# Reading an antibody interface on a Nocardia DUF3558 protein

The target was a DUF3558 domain-containing protein from Nocardia, and the sequence used may represent a single domain. The binding site spanned several β-strands and their neighbouring loops, mixing hydrophobic and charged side chains.

Target sequence: MRTDVLRATMAAAAVALLAAGCGSTTEGEPTAAGSNTASTTRNLDEIEIFNPCSELSDEALESAGLDPSSKGVITDPPSGPSTWRVCNWTPSDKQFAIGVFSTSHTLEESRKNDDLTDFKDVTVGSREGLSFRDKSTPAGDGCYVAFAAEQGMFEISADWLRRGKRDVDICSIALDHAIELEPHLPK

Starting antibody Fv: VH: EVQLVESGPALVKPTQTLTLTCSFSGFTSKLDGRAASWIRQPPGKALEWLALIAYGQNVLYITYSSSLKTRLTISKDTSKSQVVLTMTNMDPVDTATYYCARDKLPISFTTSYFDLWGRGTLVTVSS VL: QPVLTQPPSASGTPGQRVTISCSGSSSIIGKNFISWYQQVPGTAPKLLIYGDDERSSGVPDRFSGSKSATSASLAISGLQSEDEADYYCAALVTNTRLRIVFGGGTKLTVL

Predicted starting complex, target first:
């Protein structure tokens, strides 16, 4: 087994590496030029993604104007790993919902998705992002702002919950919340 | 004309696995049928929601009734206009009319309602 | 106990106004949109009301929906004999996980 091989081979070398006190591969592990085979094929099921439903603190949500007690849990995967984790929240007045979509899918996949429309380039803090709308949602009812992450991508959705309070562009609401939440989401 | 058609066996023996297919026809857009639920109704009893499948952003969103989740599997091929439900270990108490229904559900999951229903298929579980 | 509670029966005479309630917690009723379905015996359910108060296409304006913090109501004015049916409320619920919940149904009898 690998544990036996690891013990036999690493008995002499592992002691020296443990004394270094840095777990970084940048110092003690030279990278062969053609050895990043894992980077040529992404297995989305093997990528651990941030879970907004449990990893966004009440403080982060409150700083973005959201009521932590309003949490709506959207994903309920039947089994195995998930390539999307989604929760939503509302401000206390419940005029709109803000969804946080955490995924191993990429921003480039969104650009090619025929179900999405009205793409615009935006800026989210220091990250370059993309605003878009779901074709199945009437214009003005909802909007998404997405930006890349090492895991893949985050999307922040905004959707009106009340018909009589639509005097602000919903895409501006999505962008404002993306900006407020971005510092609390992994790079 | 947009229609949903359920198909599957009328009679199932206890312990067998039930497979039901819901076929969508007359749709002019793939987004028109991207979300569907299965709902059942035992004779003389209330409607019981079983499962939801929704397709959006290259992902299938799936959720089940908590009391039945270990027995249910729902699937959809995004290239087909079909949704399939399987239910394992059938029992006489599972005798019901099974409906599929189109769910008008945005992928932000803010609301849901069933604006189109199949006519239902009666499944009797008897030895 | 069911998440959405309806009375098991209601009755009225032709021409009267009848209301059917759908009760739940404020975190369910107050947060989520309610839809209403009519089921004539021997047929599939039919959407009447969605979004708390929007009539589906082809539904007469004598059917109306309303909602408070803990209760939704379906009102039928000008009651007719063909309104005799079972009526169900439903909601998308996300408080612990995403699911859809039906009320227990109300059998409306037209006397």
């Amino acid at each position: 087994m690998r544990t036996d091989v690891l013990r036999a081979t690493m008995a002499a070398a592992a002691v020296a590496l443990l004394a270094a006190g840095c777990g970084s591969t940048t110092e003690g592990e030279p990278t062969a030029a053609g050895s990043n085979t894992a980077s040529t094929t992404r297995n989305l099921d093997e990528i651990e993604i941030f879970n907004p439903c449990s990893e966004l603190s009440d403080e982060a949500l409150e700083s973005a104007g959201l009521d932590p007690s309003s949490k709506g849990v959207i994903t309920d995967p039947p089994s195995g790993p998930s390539t999307w984790r989604v929760c939503n929240w509302t401000p206390s007045d419940k005029q709109f919902a803000i969804g946080v979509f955490s995924t191993s899918h990429t921003l480039e996949e969104s650009r090619k998705n025929d179900d999405l429309t009205d793409f615009k380039d935006v800026t989210v803090g220091s990250r370059e992002g993309l605003s878009f709308r779901d074709k199945s949602t009437p214009a003005g009812d909802g909007c998404y702002v997405a930006f890349a992450a090492e895991q893949g991508m985050f999307e922040i959705s905004a959707d009106w919950l009340r018909r009589g309070k639509r005097d602000v562009d919903i895409c501006s609401i999505a962008l404002d919340h993306a900006i407020e939440l971005e510092p609390h989401l992994p790079k | 004309e947009v229609q949903l058609v359920e198909s599957g066996p009328a009679l199932v023996k206890p312990t067998q696995t039930l497979t039901l297919t819901c076929s969508f026809s007359g749709f002019t857009s793939k987004l028109d049928g991207r979300a569907a639920s299965w709902i059942r109704q035992p004779p003389g009893k209330a409607l019981e929601w079983l499962a939801l499948i929704a397709y959006g952003q290259n992902v299938l969103y799936i959720t089940y009734s908590s009391s039945l989740k270990t027995r249910l599997t729902i699937s959809k091929d995004t290239s087909k206009s079909q949704v399939v439900l399987t239910m394992t270990n059938m029992d006489p108490v599972d005798t019901a009319t099974y409906y599929c229904a189109r769910d008008k559900l945005p992928i932000s999951f803010t609301t849901s309602y069933f604006d189109l229903w199949g006519r239902g298929t009666l499944v009797t579980v008897s030895s | 106990q069911p998440v959405l509670t309806q009375p098991p029966s209601a009755s009225g005479t032709p021409g009267q106004r009848v209301t059917i309630s759908c009760s739940g917690s404020s975190s369910i009723i107050g947060k989520n949109f309610i839809s209403w379905y009519q089921q004539v015996p021997g047929t599939a359910p039919k959407l009447l009301i969605y979004g708390d108060d929007e009539r589906s296409s082809g539904v007469p304006d004598r059917f109306s929906g309303s909602k408070s913090a803990t209760s939704a109501s379906l009102a039928i004015s000008g009651l007719q004999s063909e309104d005799e049916a079972d009526y169900y409320c439903a909601a998308l619920v996300t408080n612990t996980r995403l699911r859809i919940v039906f009320g227990g149904g109300t059998k409306l009898t037209v006397l």

Numbering runs sequentially along each chain, without an antibody numbering scheme. Binder residues are marked VH or VL; all others belong to the target. Every structure and binding outcome here was predicted by computer, and none was measured. Each mutant was built on and compared with the baseline, the best design up to that point.

## 1. VL Leu98Pro

When VL Leu98Pro was applied, predicted binding went down sharply. This CDR-L3 leucine had rested against Ile74 and formed a backbone hydrogen bond with Val73. The mutant could not be placed reliably on the target. Proline lacks an amide hydrogen and restricts the backbone, so it plausibly disrupted the pairing with this strand.

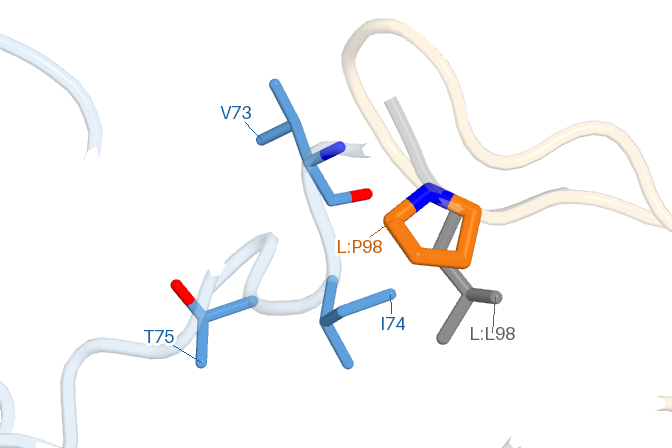
VL Leu98Pro laid onto the earlier pose near Val73, Ile74 and Thr75, with the old side chain gray, the new one orange and target residues blue. The close-ups each come from a single predicted structure, whose polar contacts are dashed; the text goes by what most predictions agree on, which may be fewer bonds.

## 2. VH Phe109Leu + VL Glu54Gln

VH Phe109Leu + VL Glu54Gln seemed strongly unfavorable to predicted binding. In a shifted pose, the smaller leucine in CDR-H3 still touched Ile74. The neutral glutamine in CDR-L2 stayed against Arg163 but could not keep the glutamate's salt bridge. Reduced hydrophobic surface, lost charge pairing or both could have been responsible.

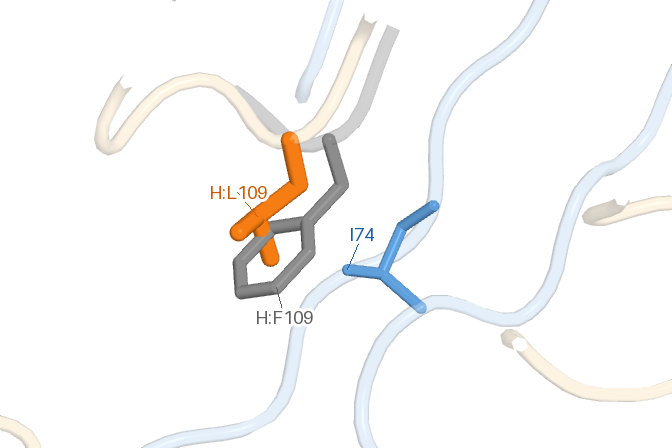
VH Phe109Leu beside Ile74.

## 3. VH Arg34Tyr + VH Asn58Thr + VL Lys31Trp

With VH Arg34Tyr + VH Asn58Thr + VL Lys31Trp in place, the binder was predicted to underperform the baseline badly. VH Arg34 had hydrogen-bonded to Ser136 and VL Lys31 to the Ser70 backbone, while VH Asn58 only grazed His105, Glu109 and Asn113. No dependable pose emerged. Trading flexible, charged donors for bulky rings may have hurt, but the mutations could not be separated.

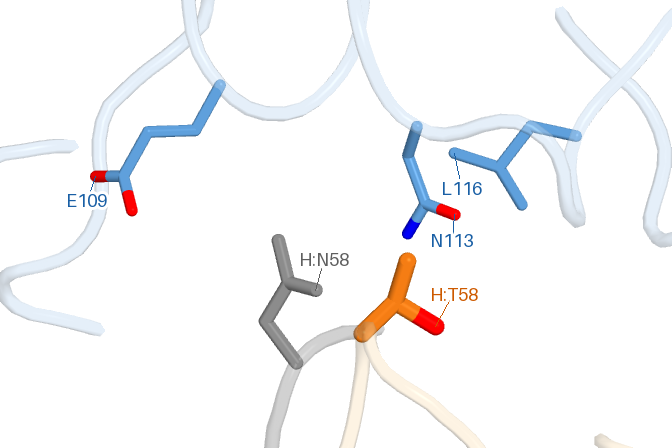
VH Asn58Thr laid onto the earlier pose near Glu109, Asn113 and Leu116.

## 4. VH Val59Asp + VL Phe33Leu

Owing to VH Val59Asp + VL Phe33Leu, the modelled complex strengthened. In CDR-H2, valine had simply leaned on Trp84, whereas aspartate hydrogen-bonded to Thr83, Trp84 and His105. The CDR-L1 mutation gave up steady contact with Leu161. As the pose shifted, VH Leu60 reached Trp84 and Phe101, and VH Tyr61 bonded to Tyr144.

A carboxylate suits a cluster of hydrogen-bond donors, although neither mutation was tested alone. Both entered the baseline.

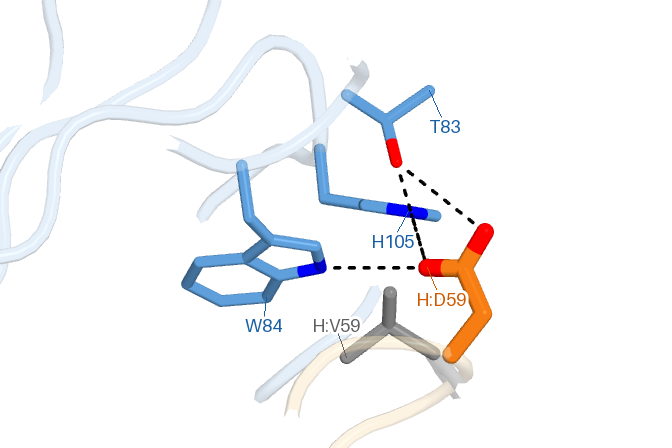
VH Val59Asp with Thr83, Trp84 and His105.

## 5. VH Tyr55His + VH Ser108Thr + VL Arg97Gly

When VH Tyr55His + VH Ser108Thr + VL Arg97Gly was applied, predicted binding went down. VH Ser108 in CDR-H3 had sat against Ala97 and hydrogen-bonded to Asn88, Ser157 and Asp159. Threonine retained bonding only to Asp159, and leaned on Tyr144. The glycine removed a salt bridge to Asp76, and the histidine lost a faint contact with Asp134. VH Leu60 also left Trp84 and Phe101, so several losses may have contributed.

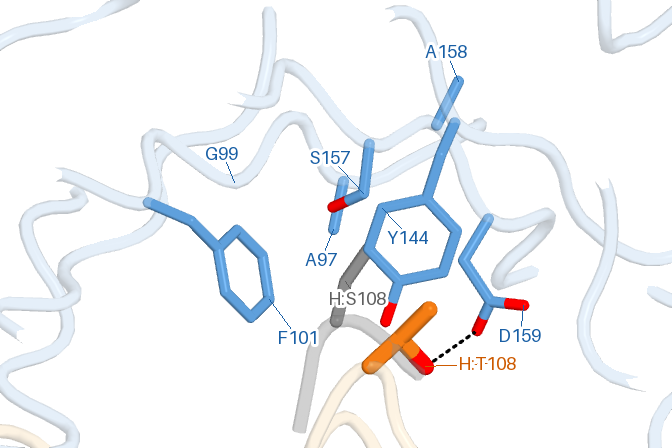
VH Ser108Thr among Ala97, Tyr144, Ser157 and Asp159.

## 6. VH Gly56Asn + VL Leu98Phe

VH Gly56Asn + VL Leu98Phe seemed highly unfavorable to predicted binding. The CDR-H2 glycine had made a backbone hydrogen bond to Asn113, and the leucine had engaged Val73 and Ile74. The mutant's pose was too uncertain to interpret. A larger ring might have crowded the Ile74 strand, but the asparagine could equally have been at fault.

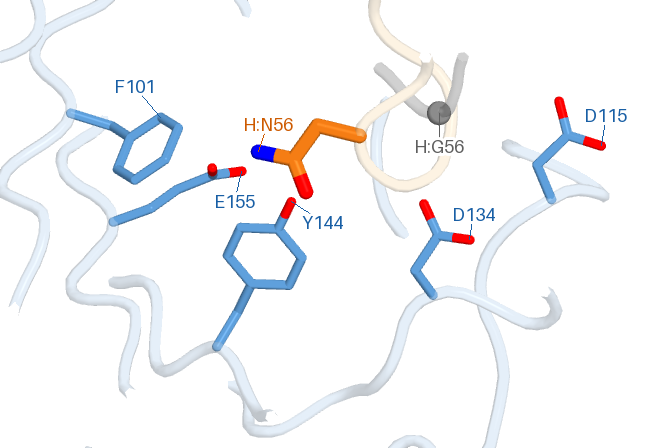
VH Gly56Asn laid onto the earlier pose near Phe101, Asp115, Tyr144 and Glu155.

## 7. VH Ser108Thr

With VH Ser108Thr alone, the binder was predicted to fall far below the baseline. Threonine kept hydrogen bonds to Asn88 and Asp159 but lost Ser157, Ala97 and the backbone bond to Asp159. Further away, VH Asp59 lost its bond to Trp84, VH Tyr61 its bond to Tyr144, and VH Leu60 its contact with Phe101. In this setting, an extra methyl group apparently displaced a closely fitted loop and its neighbours.

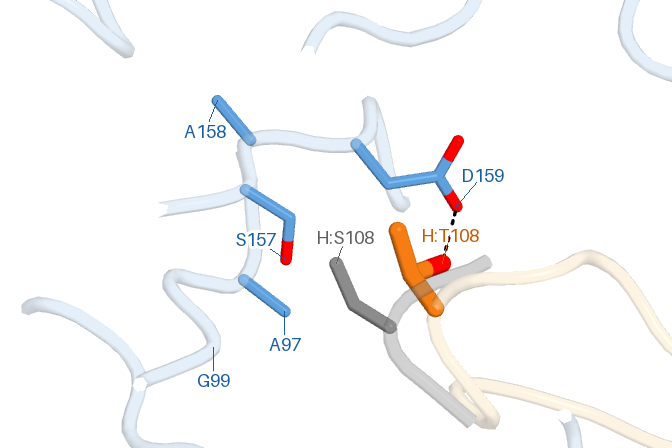
VH Ser108Thr near Ala97, Gly99, Ser157 and Asp159.

## 8. VL Thr94Asn

Owing to VL Thr94Asn, the modelled complex weakened. Like threonine, the CDR-L3 asparagine lay against Gly72 and Ile74 and paired with the Val73 backbone, so local contacts did not explain the result. The cost may have come from the shifted pose, which separated VH Leu60 from Trp84 and Phe101 and broke the bond between VH Tyr61 and Tyr144.

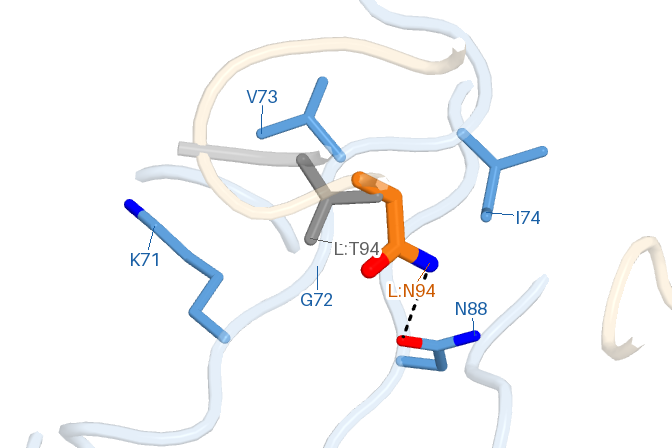
VL Thr94Asn beside Gly72, Val73 and Ile74.

## 9. VH Gln57Val

When VH Gln57Val was applied, predicted binding dropped steeply. The CDR-H2 glutamine had lain against Trp84 and Tyr144 while hydrogen-bonding to Tyr144 and Glu155. Valine is too short and nonpolar to do the same, and the binder adopted a different pose that put it beside Thr90 and Leu161. The glutamine had probably helped fix the binding orientation.

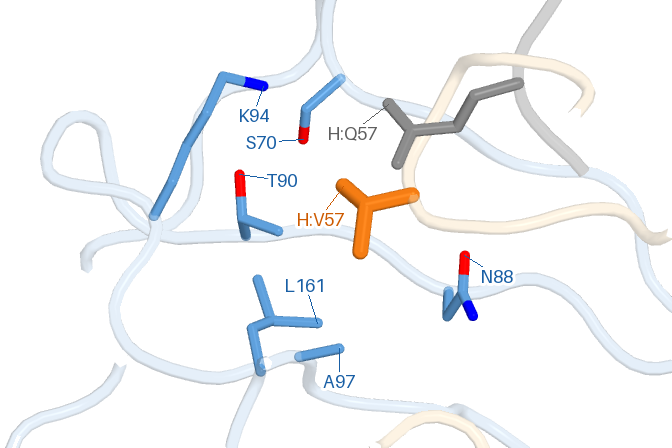
VH Gln57Val near Thr90 and Leu161, with the old binder laid onto the new pose.

## 10. VH Thr110Leu

VH Thr110Leu seemed very unfavorable to predicted binding. This CDR-H3 threonine had touched Leu161, so a more hydrophobic residue might have looked suitable, yet the mutant gave no trustworthy pose. Leucine may have been too large for the space, or the hydroxyl may have supported the loop's shape.

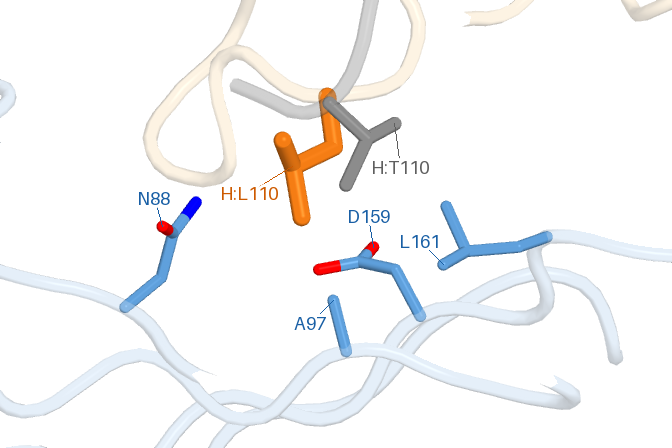
VH Thr110Leu near Asn88, Ala97, Asp159 and Leu161.

## 11. VH Asp32Thr + VL Leu98Val

With VH Asp32Thr + VL Leu98Val in place, the binder was predicted to trail the baseline by a wide margin. The CDR-H1 aspartate had only brushed Ser136, whereas the leucine had held Val73 and Ile74. The mutant's placement was unresolved. Every mutant replacing VL Leu98 had fared poorly, suggesting a need for leucine's shape, though only proline was tested alone.

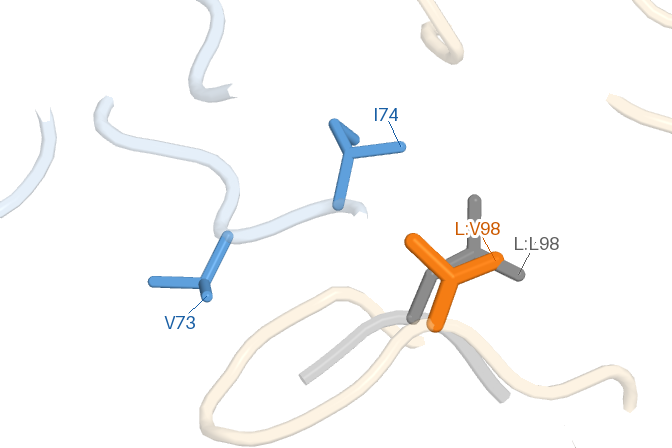
VL Leu98Val beside Val73 and Ile74.

## 12. VH Leu60Asn + VH Pro106Leu + VH Ser108Thr

Owing to VH Leu60Asn + VH Pro106Leu + VH Ser108Thr, the modelled complex strengthened. The asparagine abandoned Trp84 and Phe101, and the new leucine lost proline's slight contact with Asp159. Threonine nestled against Ser157 and Asp159, bonding only to the latter. Elsewhere, VH Tyr61 moved from Tyr144 to Ile74, VH Gln57 gained a backbone bond to Asn113, and VH Thr110 left Leu161.

These contacts did not readily explain the gain. Since VH Ser108Thr alone had been harmful, its effect evidently depended on context; perhaps removing the nearby proline let CDR-H3 accommodate it. All three mutations entered the baseline.

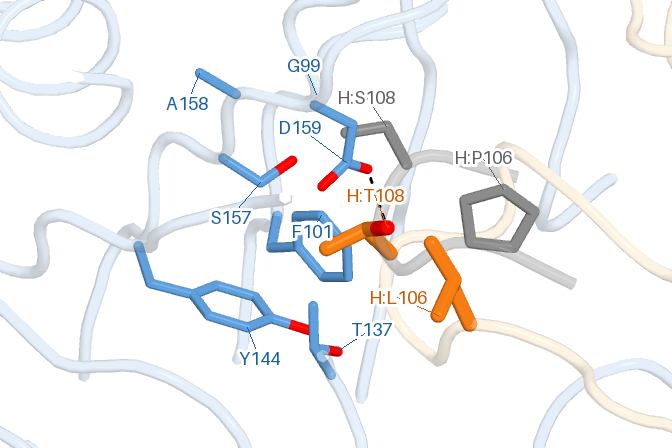
VH Ser108Thr and VH Pro106Leu near Tyr144, Ser157 and Asp159.

## 13. VH Thr108Ser + VH Phe109Gly + VL Thr94Asn

When VH Thr108Ser + VH Phe109Gly + VL Thr94Asn was applied, predicted binding fell heavily. No reliable pose remained to replace one in which VH Thr108 met Ser157 and Asp159, VH Phe109 met Ile74 and Phe101, and VL Thr94 met the Val73 strand. Deleting the aromatic ring was a plausible cause, but VL Thr94Asn had already been unfavorable alone, and the return to serine was not isolated.

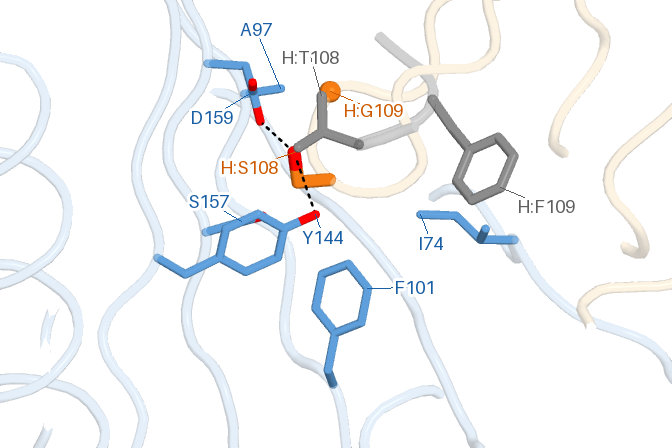
VH Thr108Ser and VH Phe109Gly near Ile74, Phe101, Ser157 and Asp159.

## 14. VH Gly56Leu

VH Gly56Leu seemed favorable to predicted binding. The glycine no longer had a steady partner, whereas leucine settled against Trp84 and Phe101, the aromatic surface vacated by VH Leu60. Covering those rings probably drove the gain. The pose also adjusted, bringing VH Tyr55 onto Asp115, VH Asp59 onto Trp84 and VH Tyr61 onto Gly28, while VH Gln57 released Asn113. This mutant became the baseline.

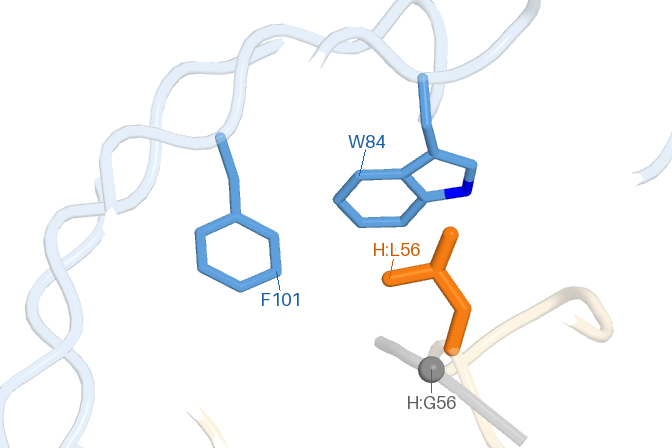
VH Gly56Leu with Trp84 and Phe101, the old binder laid onto the new pose.

## 15. VH Lys30Leu + VH Ile107Tyr + VL Gly30Asp

With VH Lys30Leu + VH Ile107Tyr + VL Gly30Asp in place, the binder was predicted to underperform the baseline. The CDR-H3 tyrosine kept most of isoleucine's contacts, including Gly142, Cys143, Tyr144 and Asp159, and added hydrogen bonds to Thr137 and the Asp134 backbone. The other mutated positions had little or no target contact before or after.

However, VL Gly51 lost its backbone bond to Arg162, VL Arg97 lost its own to Val73, and VL Lys67 approached the like-charged Arg162. Local gains may have been outweighed by a poorer VL fit.

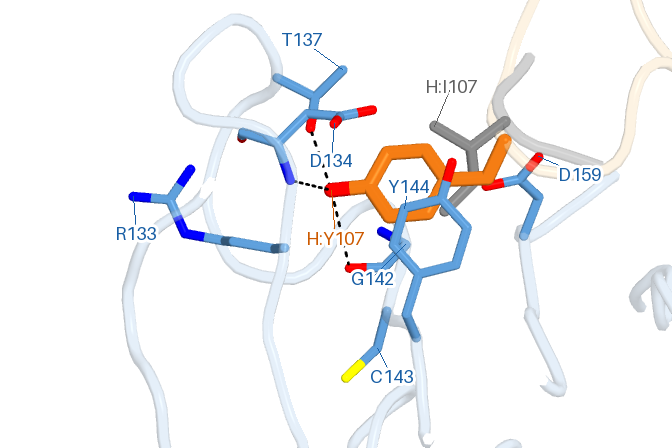
VH Ile107Tyr among Asp134, Thr137, Tyr144 and Asp159.

## 16. VH Arg34Asp + VH Leu56Phe

Owing to VH Arg34Asp + VH Leu56Phe, the modelled complex weakened greatly. The charge reversal in CDR-H1 removed a salt bridge to Asp134 and may have introduced repulsion. Phenylalanine still covered Trp84 and Phe101, but VH Asn58 left His105 and VH Ile107 lost its backbone bond to Asp159. The reversal was the more obvious suspect, although the larger ring could also have moved the binder.

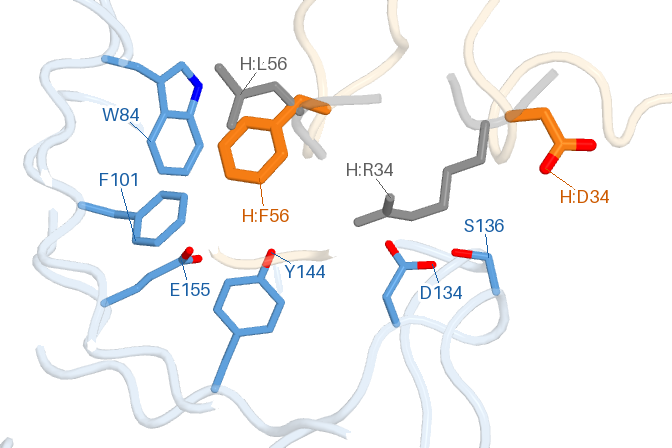
VH Leu56Phe and VH Arg34Asp near Trp84, Phe101 and Asp134.

## 17. VL Gly51Glu

When VL Gly51Glu was applied, predicted binding went down substantially. The CDR-L2 glutamate preserved glycine's backbone bond to Arg162, but it was VL Asp53 that gained a salt bridge there. Meanwhile, VH Leu106 left Asp159, VH Ile107 left Gly142 and VH Tyr61 left Gly28. Making room for a side chain may have disturbed the wider fit.

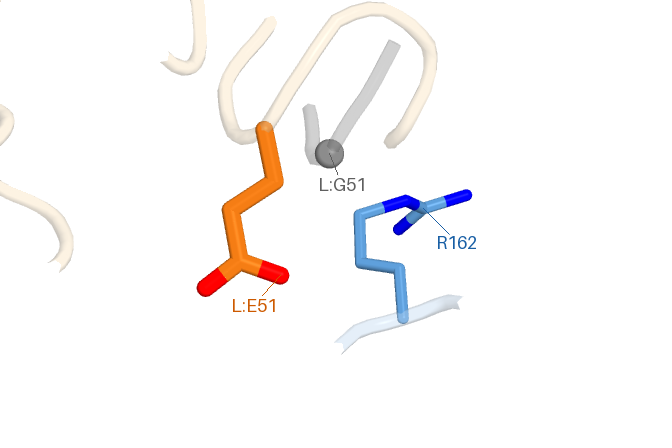
VL Gly51Glu beside Arg162.

## The resulting design

Mutant 14 was the best overall, with a confidently modelled interface and far better predicted binding than the start. It carried VH Gly56Leu + Val59Asp + Leu60Asn + Pro106Leu + Ser108Thr and VL Phe33Leu.

Final sequences: VH: EVQLVESGPALVKPTQTLTLTCSFSGFTSKLDGRAASWIRQPPGKALEWLALIAYLQNDNYITYSSSLKTRLTISKDTSKSQVVLTMTNMDPVDTATYYCARDKLLITFTTSYFDLWGRGTLVTVSS VL: QPVLTQPPSASGTPGQRVTISCSGSSSIIGKNLISWYQQVPGTAPKLLIYGDDERSSGVPDRFSGSKSATSASLAISGLQSEDEADYYCAALVTNTRLRIVFGGGTKLTVL

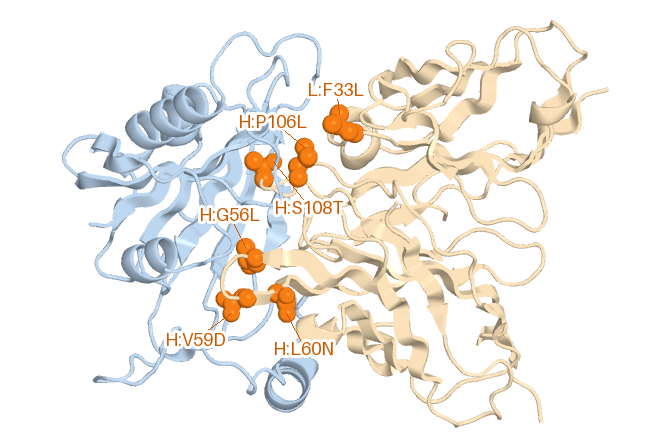
The final complex, with the target pale blue, the binder pale orange and side chains differing from the start as orange spheres.

## What this target wants from a binder

In CDR-H2, the predictions favored hydrophobic cover for Trp84 and Phe101, supplied by VH Leu56, flanked by polar anchors: VH Gln57 for Glu155 and VH Asp59 for Thr83, Trp84 and His105.

In CDR-H3, they favored a close fit around Asp159. That meant aliphatic VH Ile107 against Tyr144, a small hydroxyl residue at VH 108, aromatic VH Phe109 against Ile74 and Phe101, and compact VH Thr110. Threonine at VH 108 helped only as part of the set with VH Asn60 and VH Leu106.

The favored design also paired the CDR-L3 backbone with Val73, with VL Thr94 and VL Leu98 against Ile74. Opposite charges met at VH Arg34 with Asp134 and at VL Asp52 with Arg162.

The predictions argued against proline at VL 98, valine at VH 57, leucine at VH 110, asparagine at VL 94 and glutamate at VL 51. Less directly, they discouraged shrinking VH Phe109 or removing the charge of VH Arg34. Extra contacts at one position were no guarantee of better predicted binding when the rest of the interface moved.